# Shaping a minibinder against the immunity protein Imm1

Our starting design is a 64-residue helical minibinder, and its target is the immunity protein Imm1 from Oscillospiraceae. Every structure and effect here is a model's prediction, plausible but untested by experiment.

Target sequence: MRIKHFGGTEYANNISEFSEILQKRYGNDVNEFWITNDTQDNPCLVILVNKEMANITYFPDGESLGFQSVGCQTGQTNEYCIFYTNTPEEEIEISRDSIISVNKAFEAAKKFFYKREMPDNIEWAEN

Starting design: MERFFKDFFDFRRAIFEFLLKFRRKRKNDRDNEIYEKFLDLYEKFKENPDGKDEFFEFIKKFVK

The binder lays helix 1 across the target's strands. Its F16 rests on target W34, V46, L48, T57 and F59, with R12 and R13 also against W34, and L20 meets target I92 and I94. In the following loop, binder R23 touches target N127 and R24 pairs with target D97. Helix 2 brings F38 and Y42 against target L65.

Each mutant is built on the current lead, the best design so far, and compared with it. All mutations are in the binder.

## The binder's loop and flanking helices

Problem: Do L19->Y, R24->K and K25->Q together favour or disfavour binding?

Solution: They are predicted to disfavour it. In the lead, L19 lies against target L65 and N127, R24 forms a salt bridge with target D97, and K25 has no lasting contact. The model cannot place the mutant reliably, so we cannot tell which mutation is responsible.

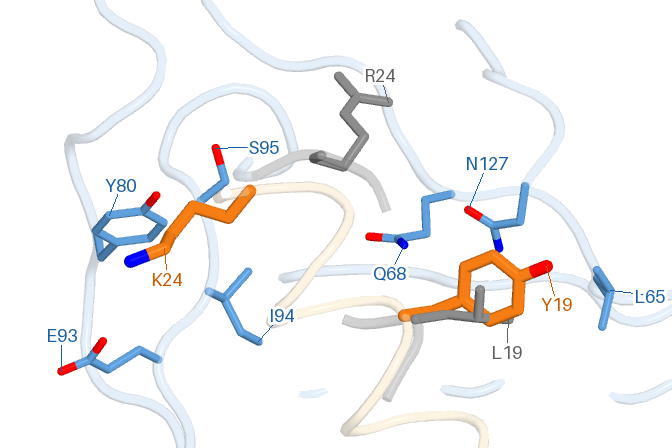
L19->Y and R24->K overlaid on the earlier pose, with old side chains gray, new ones orange and target residues, including L65, S95 and N127, blue. These views use one predicted model apiece and draw its polar contacts as dashes; only those that persist from model to model count as bonds in the text.

Problem: Is there any binding penalty from R23->K, Y42->H and F45->W?

Solution: None; the model predicts a bonus. K23 still touches target N127, and H42 preserves the tyrosine's contact with target L65 and hydrogen bond to the E63 backbone. The larger W45 reaches target E63, where F45 had no steady partner. That added surface may help, though it is not tested alone. All three mutations enter the lead.

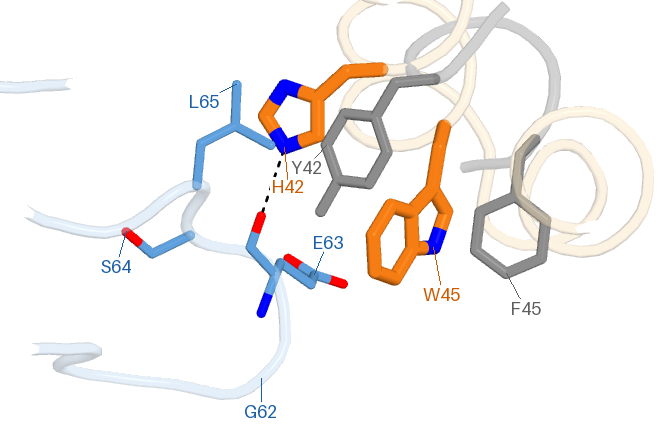
Y42->H and F45->W beside target G62, E63, S64 and L65.

Problem: How does the L19->V mutant bind compared with the current lead?

Solution: About equally well, by prediction. The shorter valine keeps target N127 but lets go of L65, which binder I15 picks up, perhaps in compensation. The lead is unchanged.

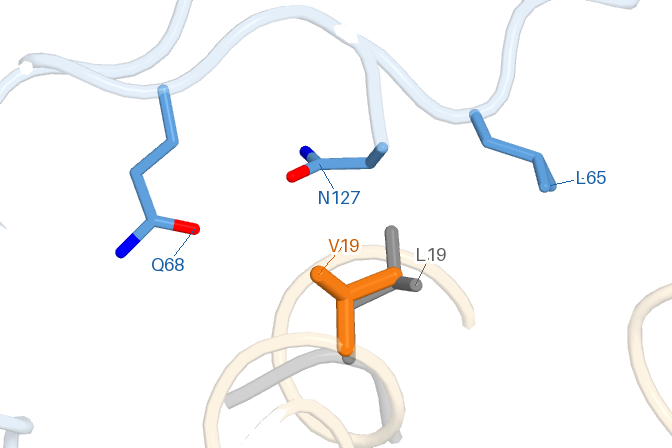
L19->V near target L65, Q68 and N127.

Problem: Do L20->I and F38->W favour or disfavour binding?

Solution: They strongly disfavour it in the model. I20 still meets target I92 and I94, and W38 still meets target L65. However, binder F16 loses target F59 and binder L19 loses L65, while a few contacts form elsewhere. Isoleucine's branch near the backbone or tryptophan's bulk may unsettle the helices.

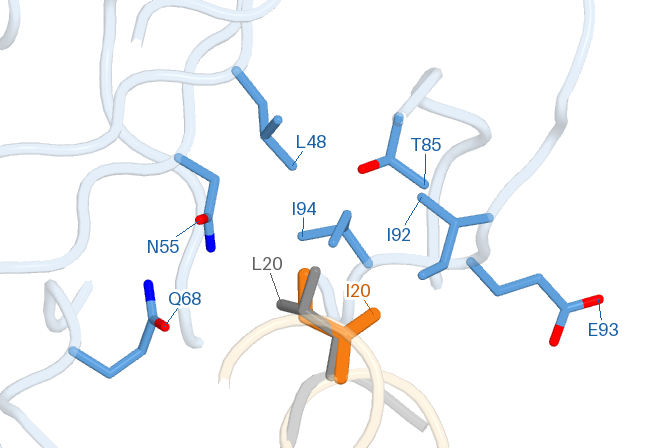
L20->I among target L48, I92 and I94.

## The surface around target W34 and F59

Problem: Is there any binding penalty from R12->Q?

Solution: None is predicted, and no bonus either. Glutamine stays on target W34 and F59 but gives up arginine's contact with C44 and hydrogen bonds to N42 and the D61 backbone. New hydrogen bonds from binder R13 and E17 to target N86 may offset this. The lead keeps R12.

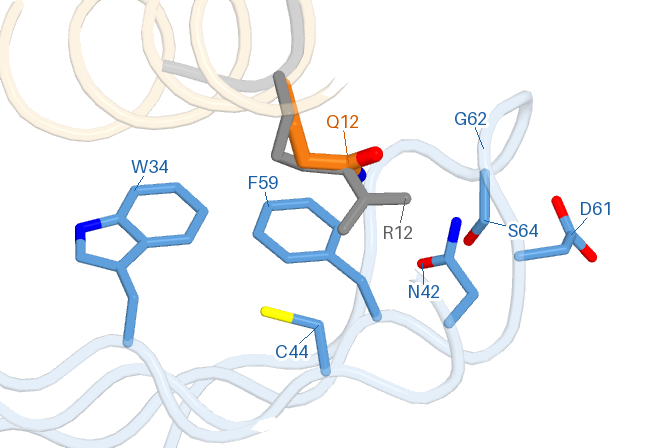
R12->Q near target W34, N42, F59 and D61.

Problem: How does the mutant with F16->Q and K23->R bind compared with the lead?

Solution: It is predicted to bind more weakly. Q16 keeps target W34 and hydrogen-bonds to T57, but loses the ring's contacts with V46, L48 and F59. R23 adds a hydrogen bond to target N127, while binder F8 leaves target G62. With gains and losses mixed, neither mutation can be singled out.

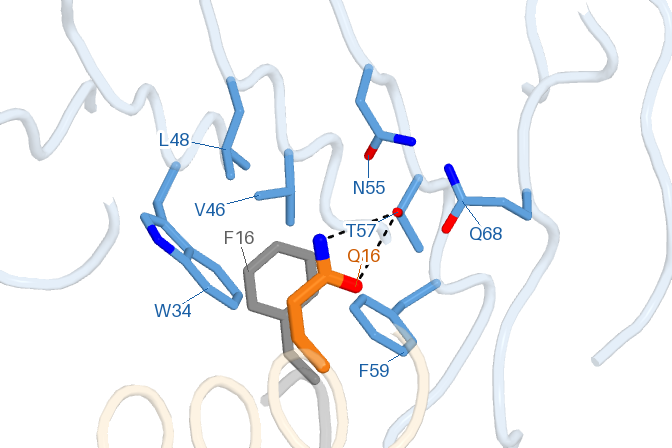
F16->Q facing target W34, V46, T57 and F59.

Problem: Do F16->L and K25->R favour or disfavour binding?

Solution: Neither, according to the model. L16 retains only target W34 and T57. Like the lysine, R25 lies on target Y80 and forms a salt bridge with E93, and binder E17 gains target I92. An aromatic ring at position 16 seems dispensable, but the lead stays put.

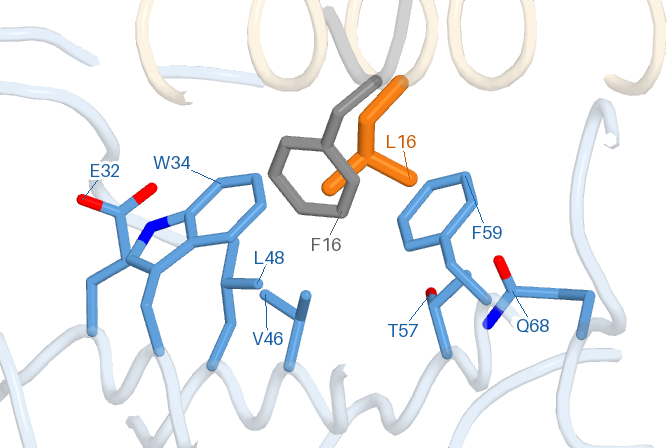
F16->L facing target W34, V46, T57 and F59.

Problem: Is there any binding penalty from I15->A and L19->A?

Solution: Yes, a penalty is predicted. A19 loses target L65, while A15 settles onto F59 and L65, which the isoleucine only grazed. Despite some new contacts, binder F8 loses target D41 and G62, and binder F9 loses target K4. Shrinking both side chains may shift how helix 1 sits.

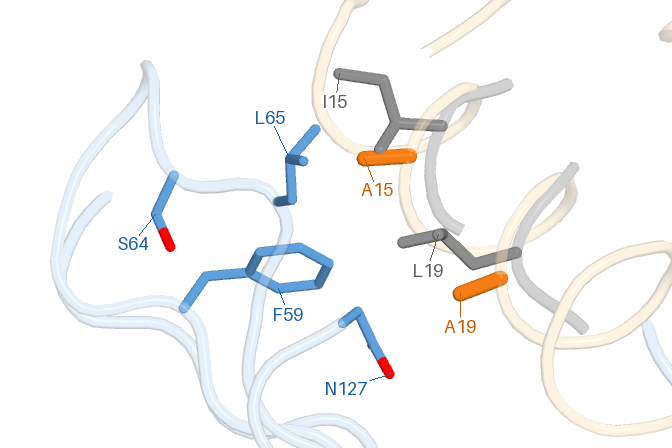
I15->A and L19->A beside target F59, L65 and N127.

Problem: How does the mutant with F16->E and K21->R bind compared with the lead?

Solution: It is predicted to bind more tightly. E16 trades the ring's broad hydrophobic contact for packing on target W34 and T57 and a hydrogen bond to T57. R21 reaches target I92, where lysine had no regular partner, and binder I15 gains target F59. Q16 made a T57 bond in a weaker mutant, so that bond alone is an unlikely explanation. Both mutations are carried forward.

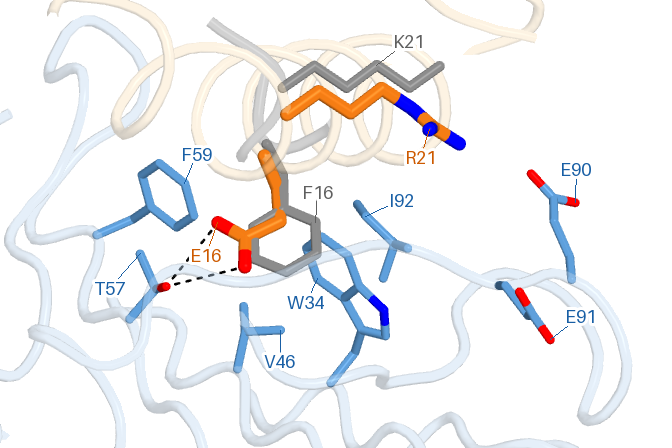
F16->E and K21->R with target W34, T57, E90 and I92.

Problem: Do F8->V, R13->Q and K64->E favour or disfavour binding?

Solution: They are expected to disfavour it heavily. V8 keeps target D41 but loses G62, and Q13 keeps target W34 but loses the hydrogen bond to N86. E64 drops lysine's faint contact with target E90, and binder I15 leaves target F59. Both lost packing and a more negative charge facing an acidic surface could contribute.

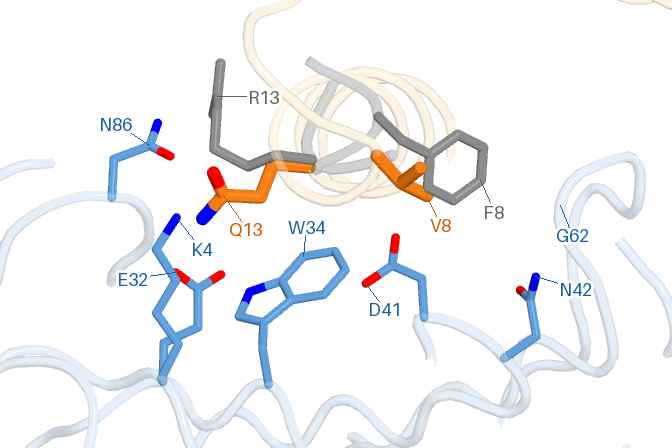
F8->V and R13->Q near target W34, D41, G62 and N86.

Problem: Is there any binding penalty from R12->Q with K25->R?

Solution: Yes, a large predicted one. Q12 holds target W34 and N42 but loses C44, F59 and hydrogen bonds to the D41 and D61 backbones. R25 gains target Y80 and a salt bridge with E93. R12->Q was harmless earlier, so arginine's long reach may matter more now that F16 is gone, though this pair cannot prove it.

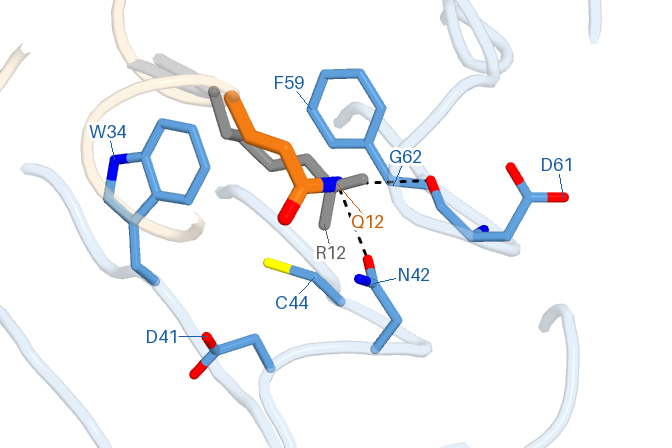
R12->Q among target W34, D41, N42, F59 and D61.

## Where helix 1 runs into the loop

Problem: How does the mutant with L19->V and R26->K bind compared with the lead?

Solution: More tightly, the model predicts. Again V19 keeps target N127 and hands L65 to binder I15. K26 just brushes target E79, where arginine had no stable contact, and binder R24 leaves target S95. These changes do not explain the gain, and L19->V alone was neutral on an earlier lead. Both mutations join the lead.

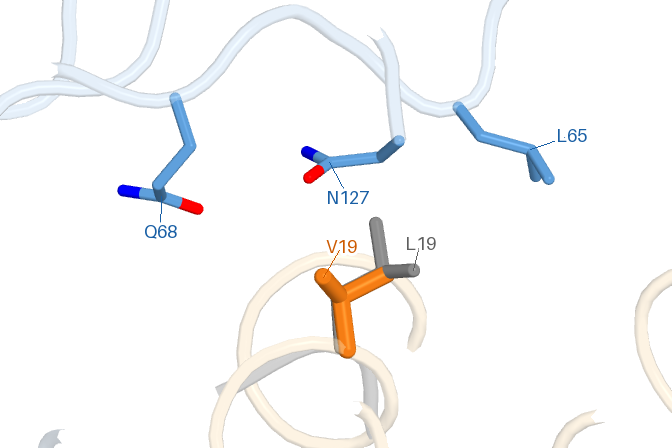
L19->V beside target L65, Q68 and N127.

Problem: Do L20->I and K23->Q favour or disfavour binding?

Solution: They sharply disfavour predicted binding. The pose shifts, moving I20 from target I92 and I94 onto W34, V46, T57 and F59. Q23 touches target Q68, abandoning lysine's hydrogen bonds to N127 and the E126 backbone. Both mutants with I20 fare badly, which casts suspicion on it, although each carries another mutation.

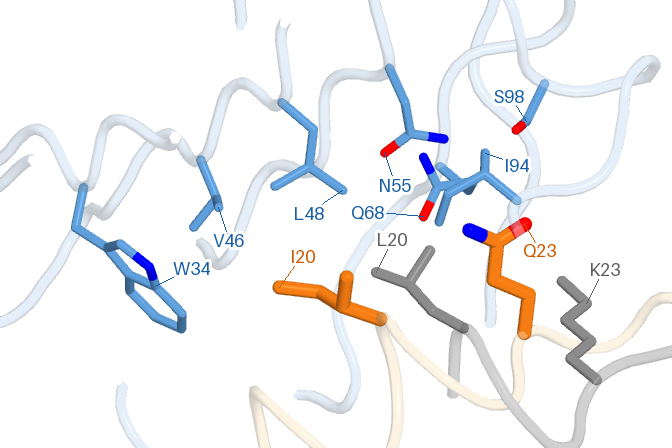
L20->I and K23->Q with target W34, V46, Q68 and I94.

Problem: Is there any binding penalty from K25->R alone?

Solution: The prediction shows neither penalty nor bonus. In this lead, K25 forms a salt bridge with target D97; arginine keeps the contact but not the bridge. That charge pair seems to add little, and the lead stands.

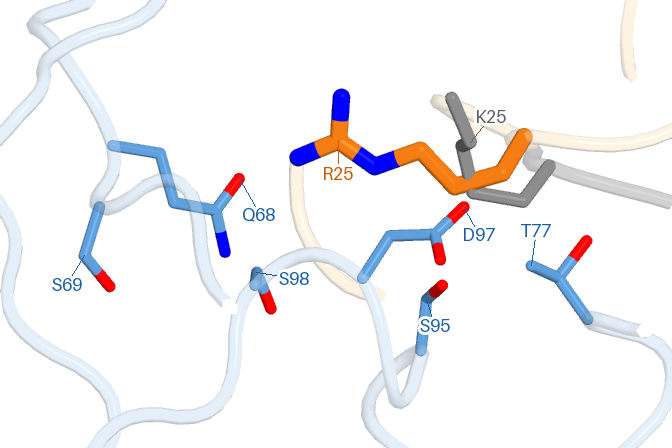
K25->R near target T77, S95 and D97.

Problem: How does the mutant with L20->F and K26->D bind compared with the lead?

Solution: Its predicted binding is weaker. F20 keeps target I92 and I94 and adds N55 and Q68, while D26 hydrogen-bonds to target Y80. Binder R13 loses its hydrogen bond to target N86. More contact need not mean a better fit: the ring may crowd the site, or aspartate may suit the acidic surroundings poorly.

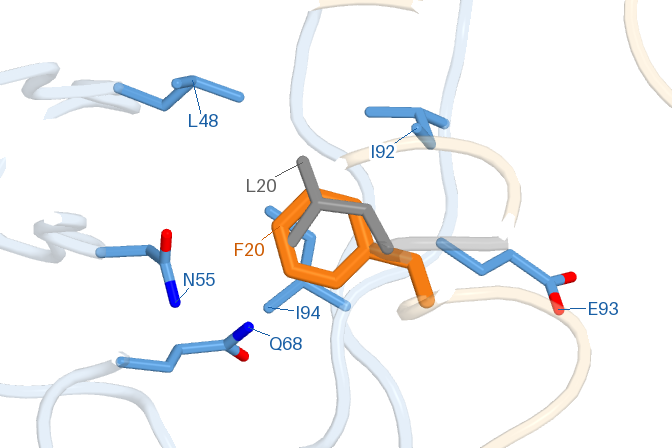
L20->F among target N55, Q68, I92 and I94.

Problem: Do I15->F and R21->S favour or disfavour binding?

Solution: They disfavour it severely in the model, which finds no trustworthy pose. In the lead, I15 lies against target F59 and L65, and R21 against target I92. Phenylalanine may be too bulky and serine too short, but we cannot separate their effects.

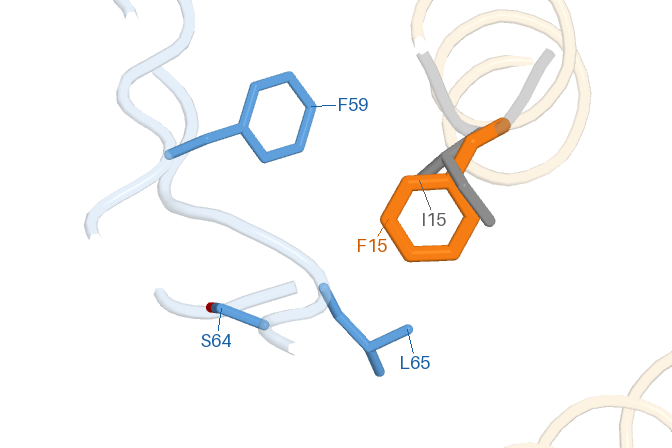
I15->F beside target F59, S64 and L65.

Problem: Is there any binding penalty from K25->Q alone?

Solution: None; it brings a predicted bonus. Glutamine gives up the salt bridge to target D97 and only skims T77, Y80, S95 and D97. The contacts do not account for the improvement, but evidently this position needs no positive charge. K25->Q, previously seen within an unsuccessful triple mutant, enters the lead.

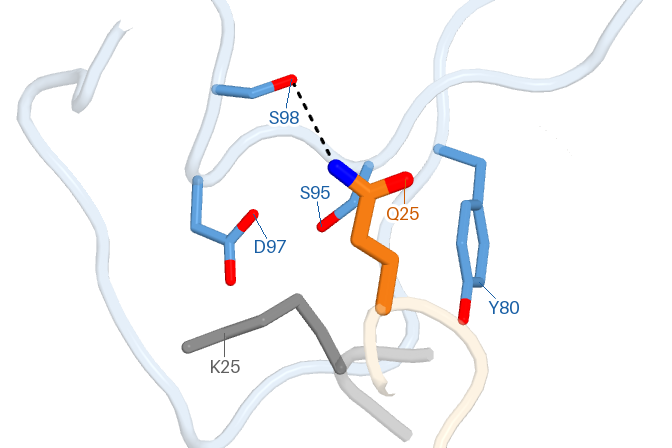
K25->Q near target Y80, S95 and D97.

## The whole interface

That mutant is the best design overall, with a confidently modelled interface and far better predicted binding than the start. It carries F16->E, L19->V, K21->R, R23->K, K25->Q, R26->K, Y42->H and F45->W.

Final design: MERFFKDFFDFRRAIEEFVLRFKRQKKNDRDNEIYEKFLDLHEKWKENPDGKDEFFEFIKKFVK

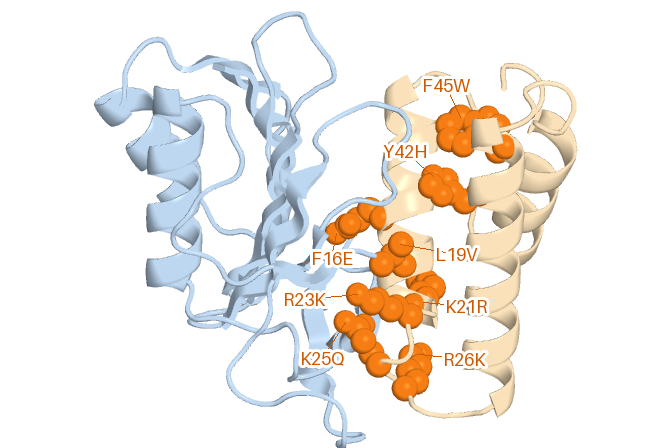
The final complex, with the target pale blue, the binder pale orange and side chains that differ from the start as orange spheres.

So what does Imm1 want? The predictions favour a helix laid across target W34 and F59. Binder F8 covers target D41 and G62, F9 and R13 rest on W34, and R12 reaches N42 and nearby backbone groups. Position 16 need not be aromatic: glutamate works against target T57, at least alongside R21, which packs on target I92 and pairs with E90.

They also favour moderately sized aliphatic residues at binder positions 15, 19 and 20, with isoleucine on target F59 and L65, valine by N127, and leucine on I92 and I94. In the loop, K23 bonds to the target's C-terminus and neutral glutamine suits position 25. On helix 2, F38, H42 and W45 cover target E63 and L65.

The changes to avoid, though seen only in combination, are aromatics at binder positions 15, 19 or 20, alanine at both 15 and 19, isoleucine at 20, tryptophan at 38, and shortening F8, R12, R13, R21 or K23 in the later leads.